# Fitting a minibinder to SoxR

How can a small protein cover a helical surface where greasy and polar side chains sit side by side? On the bacterial redox-sensitive transcriptional activator SoxR, valines and aromatic rings lie among arginines and serines, so a binder must bury the former without stranding the polar groups of the latter.

Target sequence: MLSVGEVASRAGIAVSAVHFYEKKGLISSTRNQGNQRRFARDVLRRIAVIKVAQQVGLSLEEIKDALKTLPQDKAPTSTQWEAISSIWRESYSRRSKT

Starting binder, 85 residues: DEEEEEEALRSAKAFIELLIEFLEFAKKKGNEQAIRAIMFVAYDFLSGEADKSEDFEKLKQDALERMRKILGDEKFEKVMKEIEQ

All structures and outcomes here come from computation, and none was measured in a laboratory. Each mutant is made from, and compared with, the best design so far. Mutations always refer to the binder.

## 1. E7Y and K29Q

What happens when E7Y and K29Q alter opposite ends of helix 1? Predicted affinity holds steady, and neither is kept. Binder E7 hydrogen-bonds to target S78, whereas Y7 bonds to the backbone of target A75 and packs there. Binder Q29 gives up lysine's bond to the target S96 backbone. The gains and losses may simply cancel.

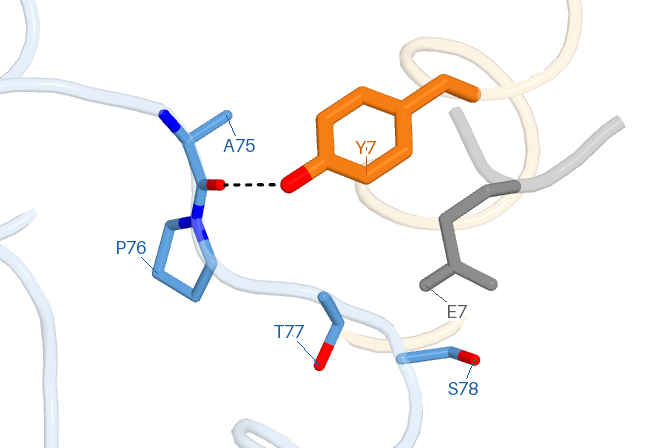
E7Y near target A75, P76, T77 and S78, with the old side chain gray, the new one orange and target residues blue. In every panel, a dashed line is a polar contact in that particular model; a bond that most other predictions lack is treated as absent in the text.

## 2. E21G and F22L

How does the middle of helix 1 respond to E21G and F22L? The mutant greatly outperforms the starting design in silico, and both mutations carry forward. Glycine surrenders the salt bridge to target R89, while its backbone hydrogen-bonds to target Y92. Binder L22 keeps target V56 and Y92 but drops phenylalanine's contacts with V52 and W88. Binder L18 now reaches target I84. Less bulk may let the helix settle closer, though neither mutation can be credited alone.

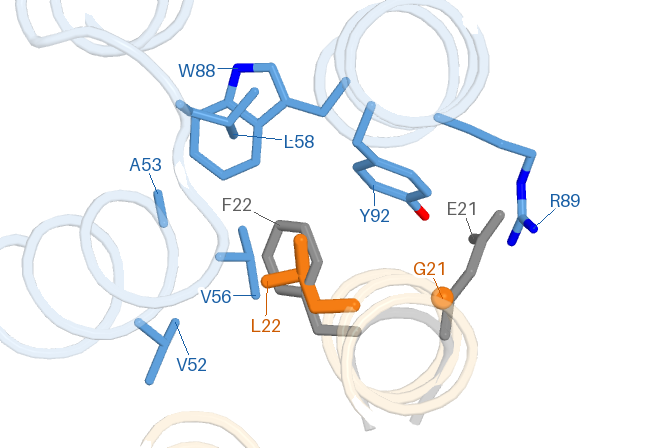
F22L and E21G with target V52, V56, W88, R89 and Y92.

## 3. E7I and L19I

Does helix 1 suit the isoleucines of E7I and L19I? The pair is predicted to diminish binding sharply and is dropped. Binder I7 loses glutamate's hydrogen bond to the target S78 backbone, and I19 loses leucine's faint touch on target V52. These losses seem small for the effect; isoleucine's branching near the backbone may also unsettle the helix.

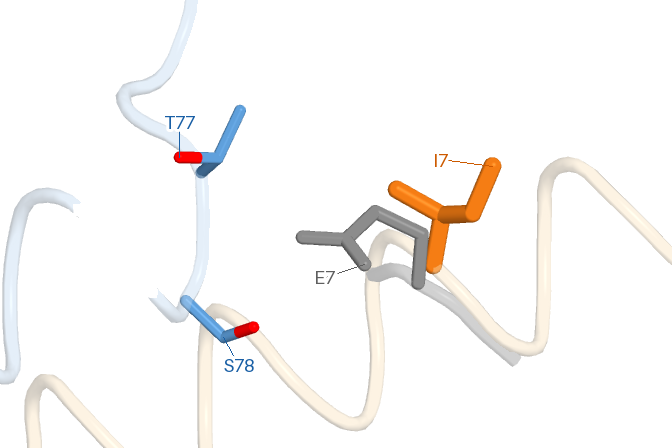
E7I beside target T77 and S78.

## 4. K29R

What does K29R do at the end of helix 1? It is expected to make no real difference, so lysine stays. Arginine rests against target S96, which lysine only grazes, but the charge is unchanged and this peripheral contact apparently adds little.

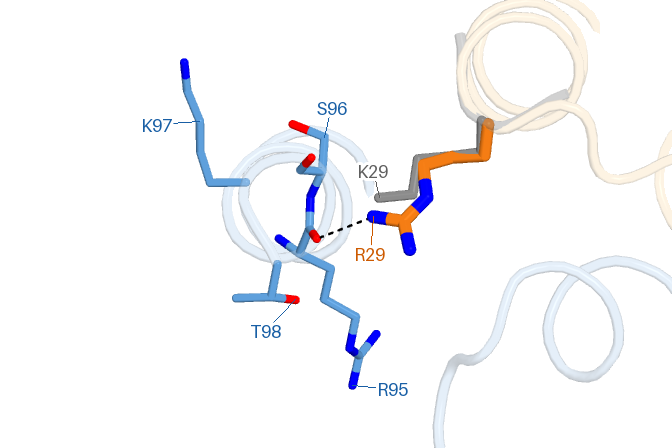
K29R near target R95, S96, K97 and T98.

## 5. L18Y, F25M and A37L

How do L18Y and F25M in helix 1 fare with A37L in helix 2? The mutant is far less likely to bind, by the model, and is discarded. Beforehand, binder L18 nestles among target W81, I84, S85 and W88, F25 lies against target V56, Y92 and S96, and A37 brushes target V52 and Q55. No reliable arrangement emerges afterward. Tyrosine could crowd the leucine's site, but any of the mutations might contribute.

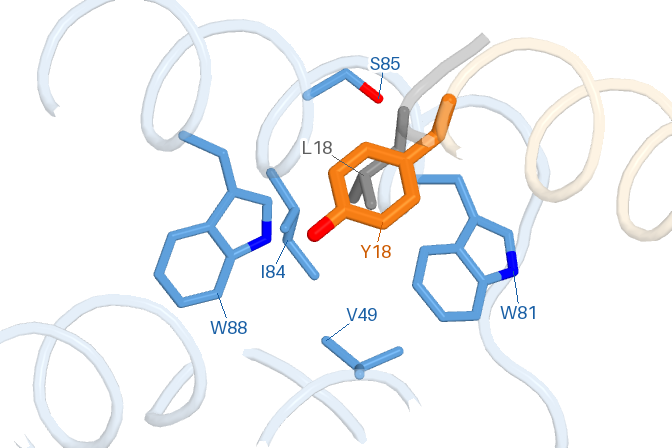
L18Y among target V49, W81, I84, S85 and W88.

## 6. L18F, L22F and F25L

What if L18F, L22F and F25L swap leucines and rings along helix 1? Predicted affinity falls steeply, and none is kept. Binder F18 picks up target V49 but loses W81 and I84. Binder F22 adds target W88 and R89, while L25 trades target V56 for R89. The bond from binder G21 to target Y92 also disappears. A ring at 18 is a suspect again, perhaps because it displaces the helix.

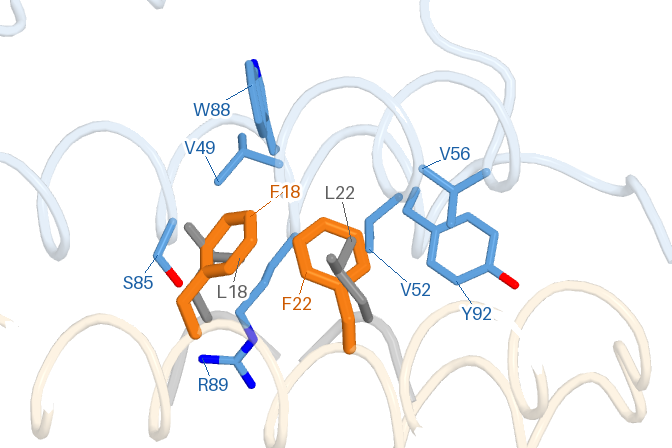
L18F and L22F with target V49, V52, V56, S85, W88, R89 and Y92.

## 7. F15Y

Does the hydroxyl added by F15Y in helix 1 matter? It is predicted to boost binding, and the mutant becomes the best design so far. Both rings pack against target R45, V49 and W81, so the contacts do not explain the gain. A ring with a polar tip plausibly suits a spot bordered by arginine, though no new hydrogen bond appears.

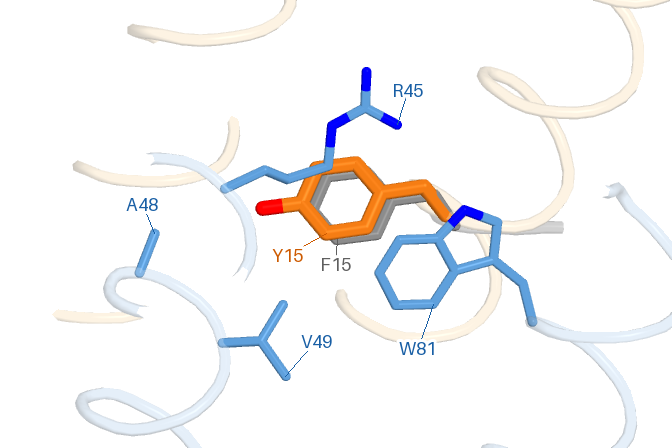
F15Y with target R45, A48, V49 and W81.

## 8. L22F, I38V and F45Y

What comes of L22F in helix 1 with I38V and F45Y in helix 2? The mutant performs about equally in silico and is not adopted. Binder F22 adds target A53, L58 and W88 to leucine's contacts, V38 keeps isoleucine's contact with target V52, and Y45 adds a hydrogen bond to target R45. Extra contacts need not raise predicted affinity. A ring at 22 can be accommodated, which casts suspicion on the other mutations in mutant 6.

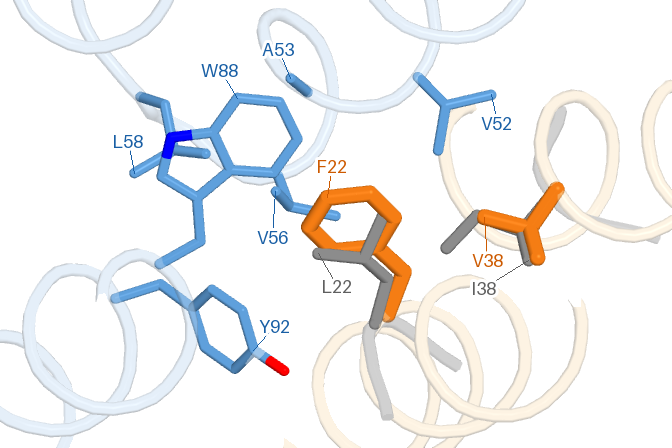
L22F and I38V with target V52, A53, V56, L58, W88 and Y92.

## 9. L18F and A34E

How does L18F behave alongside A34E, early in helix 2? The combination is expected to hurt badly and is rejected. Binder L18 had filled the site around target W81 and W88, and A34 had sat against target Q55; the mutant cannot be placed with confidence. Every mutant with a ring at 18 has fared poorly, suggesting limited room, although glutamate could also be crowding Q55.

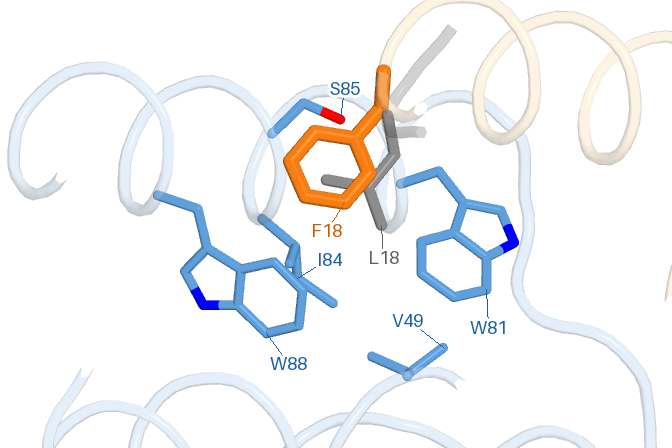
L18F among target V49, W81, I84, S85 and W88.

## 10. K29R

Does K29R act differently with binder Y15 present? Predicted affinity is again essentially level, and lysine remains. Here lysine skims target R95, while arginine finds no lasting partner. In this design, position 29 seems to contribute little.

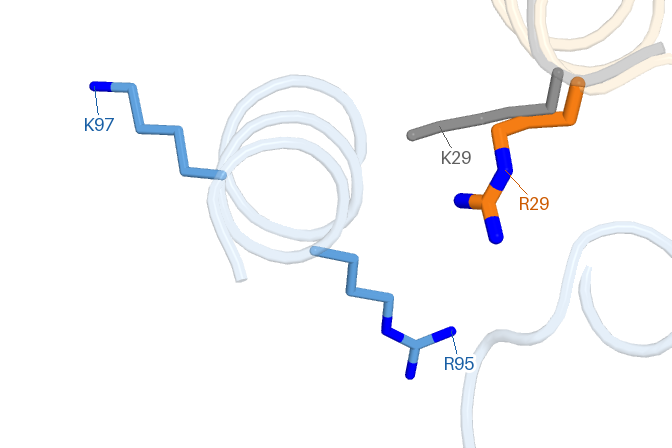
K29R near target R95 and K97.

## 11. A26V

What is the effect of A26V, late in helix 1? The mutant underperforms in silico, so alanine stays. Both residues only brush target V56, leaving the decline unexplained by contacts. Valine is bulkier and favors helices less, so the cost may lie within the binder.

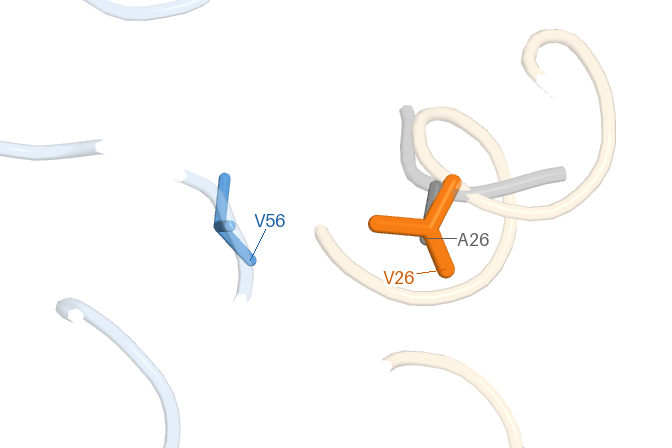
A26V beside target V56.

## 12. L22V and G30W

How does L22V combine with G30W in the loop after helix 1? Binding becomes much less likely, by the model, and both are dropped. Binder V22 still meets target V52, V56 and Y92, but the G21 bond to Y92 is lost. Neither residue at 30 holds a target contact. Valine may fill its space less well, or the turn may need glycine's flexibility.

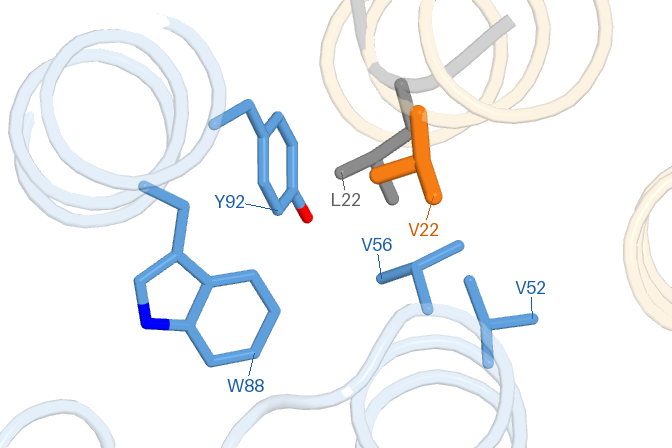
L22V with target V52, V56, W88 and Y92.

## 13. Q33Y

What does a ring from Q33Y do at the start of helix 2? It is expected neither to help nor to hurt, and is not kept. Tyrosine, like glutamine, only grazes target Q55, so its larger surface probably goes unused.

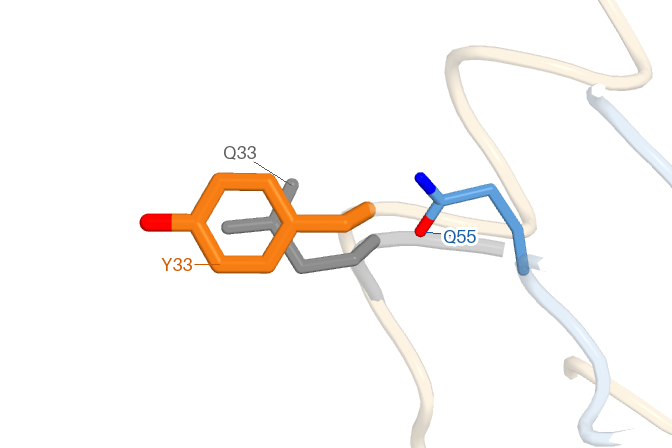
Q33Y beside target Q55.

## 14. F25K and A34G

What follows from F25K in helix 1 and A34G in helix 2? Predicted affinity falls, and the pair is set aside. Binder K25 retains target Y92 but loses V56, and G34 largely lets go of target Q55. Binder A37 now meets Q55, while G21 loses its bond to Y92. Both mutations remove nonpolar surface, and lysine brings positive charge to an arginine-rich region; either effect could be costly.

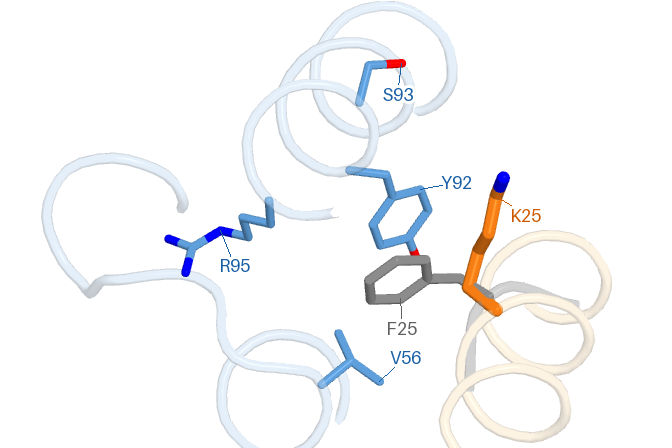
F25K with target V56, Y92, S93 and R95.

## 15. Q33L

Does the nonpolar side chain of Q33L change matters? The modelled outcome is a tie, so glutamine stays. Leucine also makes only glancing contact with target Q55, consistent with a tolerant position at the rim.

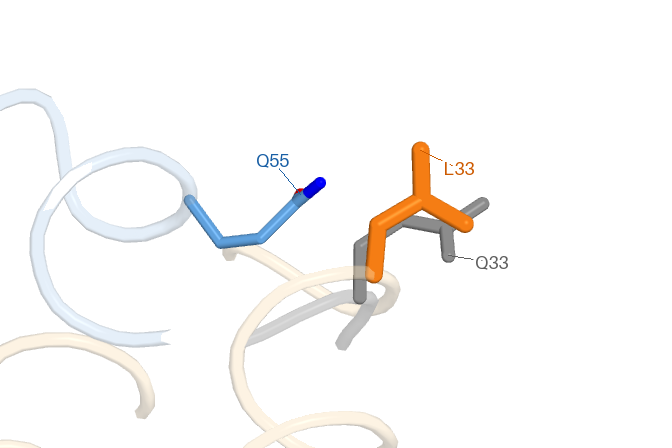
Q33L beside target Q55.

## 16. E7L, F25V and I38M

How do E7L and F25V in helix 1 work with I38M in helix 2? They are predicted to diminish binding severely and are discarded. Beforehand, binder E7 skims target T77 and S78, F25 covers target V56 and Y92, and I38 meets target V52. The mutant yields no dependable complex to inspect. Valine may be too short at 25, but the blame cannot be apportioned.

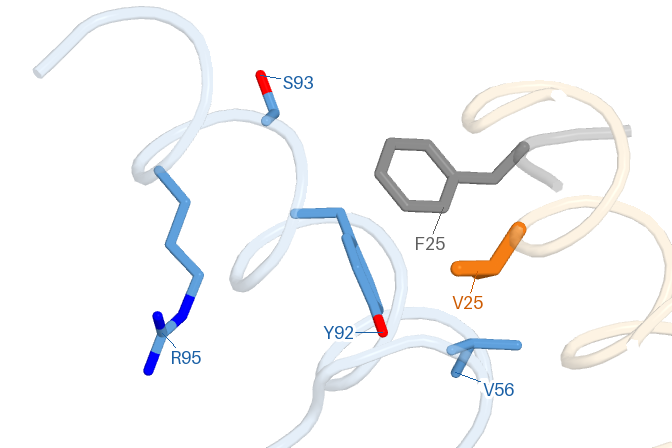
F25V with target V56, Y92, S93 and R95.

## 17. A12S, F25L and A37L

What do A12S and F25L in helix 1 do together with A37L in helix 2? The mutant outperforms the best design so far in silico, and all carry forward. Position 12 makes no lasting target contact either way. Binder L25 leaves target V56 and lies against R89, Y92 and S93. Binder L37 packs against target K51, V52 and Q55, where alanine barely reached.

Nearby contacts shift too: binder L22 moves from target Y92 to R89, and K29 bonds to the Y92 backbone as G21 loses its bond to that residue. The added nonpolar cover at 37 is a plausible, untested cause of the gain. Each new leucine appeared earlier in a mutant that fared poorly, both times beside a ring at 18.

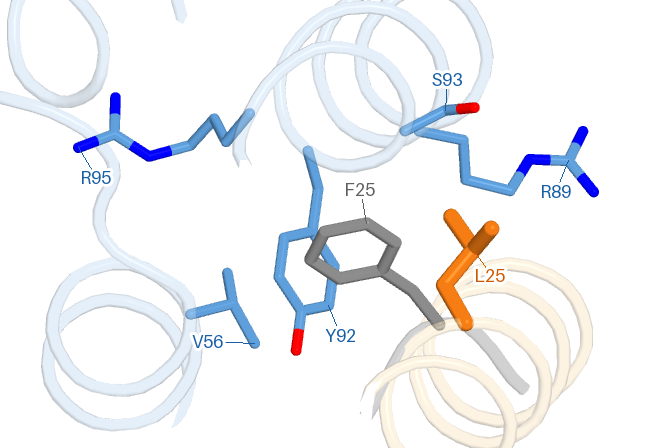
F25L with target V56, R89, Y92, S93 and R95.

## 18. E17N, Q33K and D44K

What if E17N in helix 1 and Q33K and D44K in helix 2 make the binder less negative? Predicted affinity scarcely moves, and none is kept. Positions 17 and 44 stay clear of the target. Binder K33 still packs against target Q55 but loses the hydrogen bond glutamine now makes there, apparently at little cost.

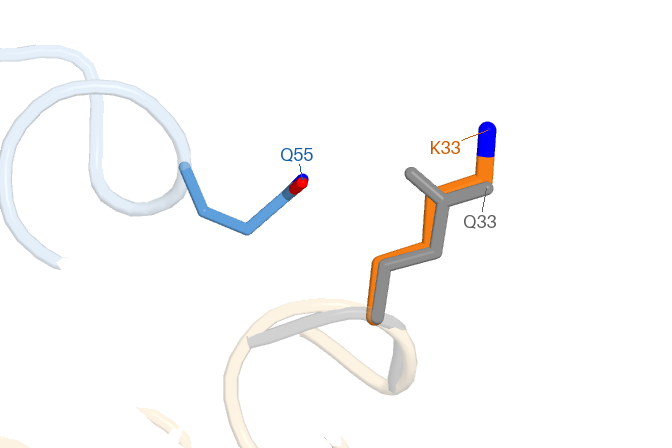
Q33K beside target Q55.

## What SoxR wants from a binder

Mutant 17 is the best design overall. It carries A12S, F15Y, E21G, F22L, F25L and A37L, has a confidently modelled interface and far outperforms the starting design in silico.

Final binder: DEEEEEEALRSSKAYIELLIGLLELAKKKGNEQAIRLIMFVAYDFLSGEADKSEDFEKLKQDALERMRKILGDEKFEKVMKEIEQ

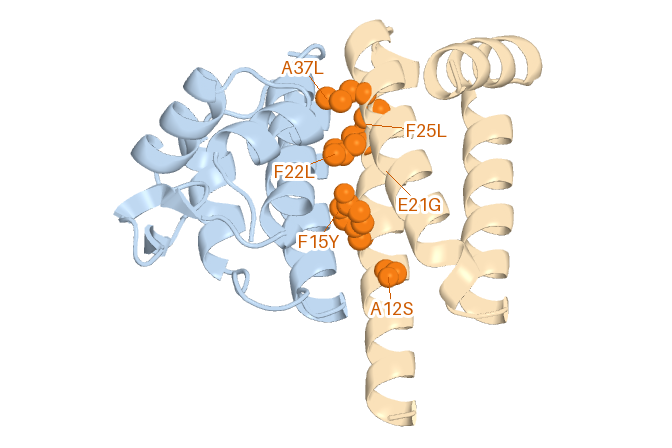
The final complex, with the target pale blue, the binder pale orange and side chains that differ from the start as orange spheres.

The predictions favor a largely nonpolar binder face with polar edges. On helix 1, they favor tyrosine at 15 against target R45, V49 and W81, the only gain traced to a single mutation. Leucine suits 18, between target W81 and W88. Leucines at 22 and 25 meet target R89, with L25 also covering Y92, although phenylalanine is workable at both. Glycine at 21 belongs to the largest predicted gain, so the original salt bridge appears dispensable.

On helix 2, binder L37, I38 and V41 cover target V52, and F45 lies against target R45. At the edges, binder E7, S11, K29 and N31 supply hydrogen bonds. Positions 29 and 33 tolerate the substitutions tried.

The predictions argue against valine at 26 and, less directly, against aromatic rings at 18. Other cautions also rest on combined mutations: isoleucine or leucine at 7, isoleucine at 19, valine at 22, lysine or valine at 25, tryptophan at 30, and replacing the small alanine at 34. Overall, the model favors side chains that fit the available space and suit a helix over those that merely add contacts.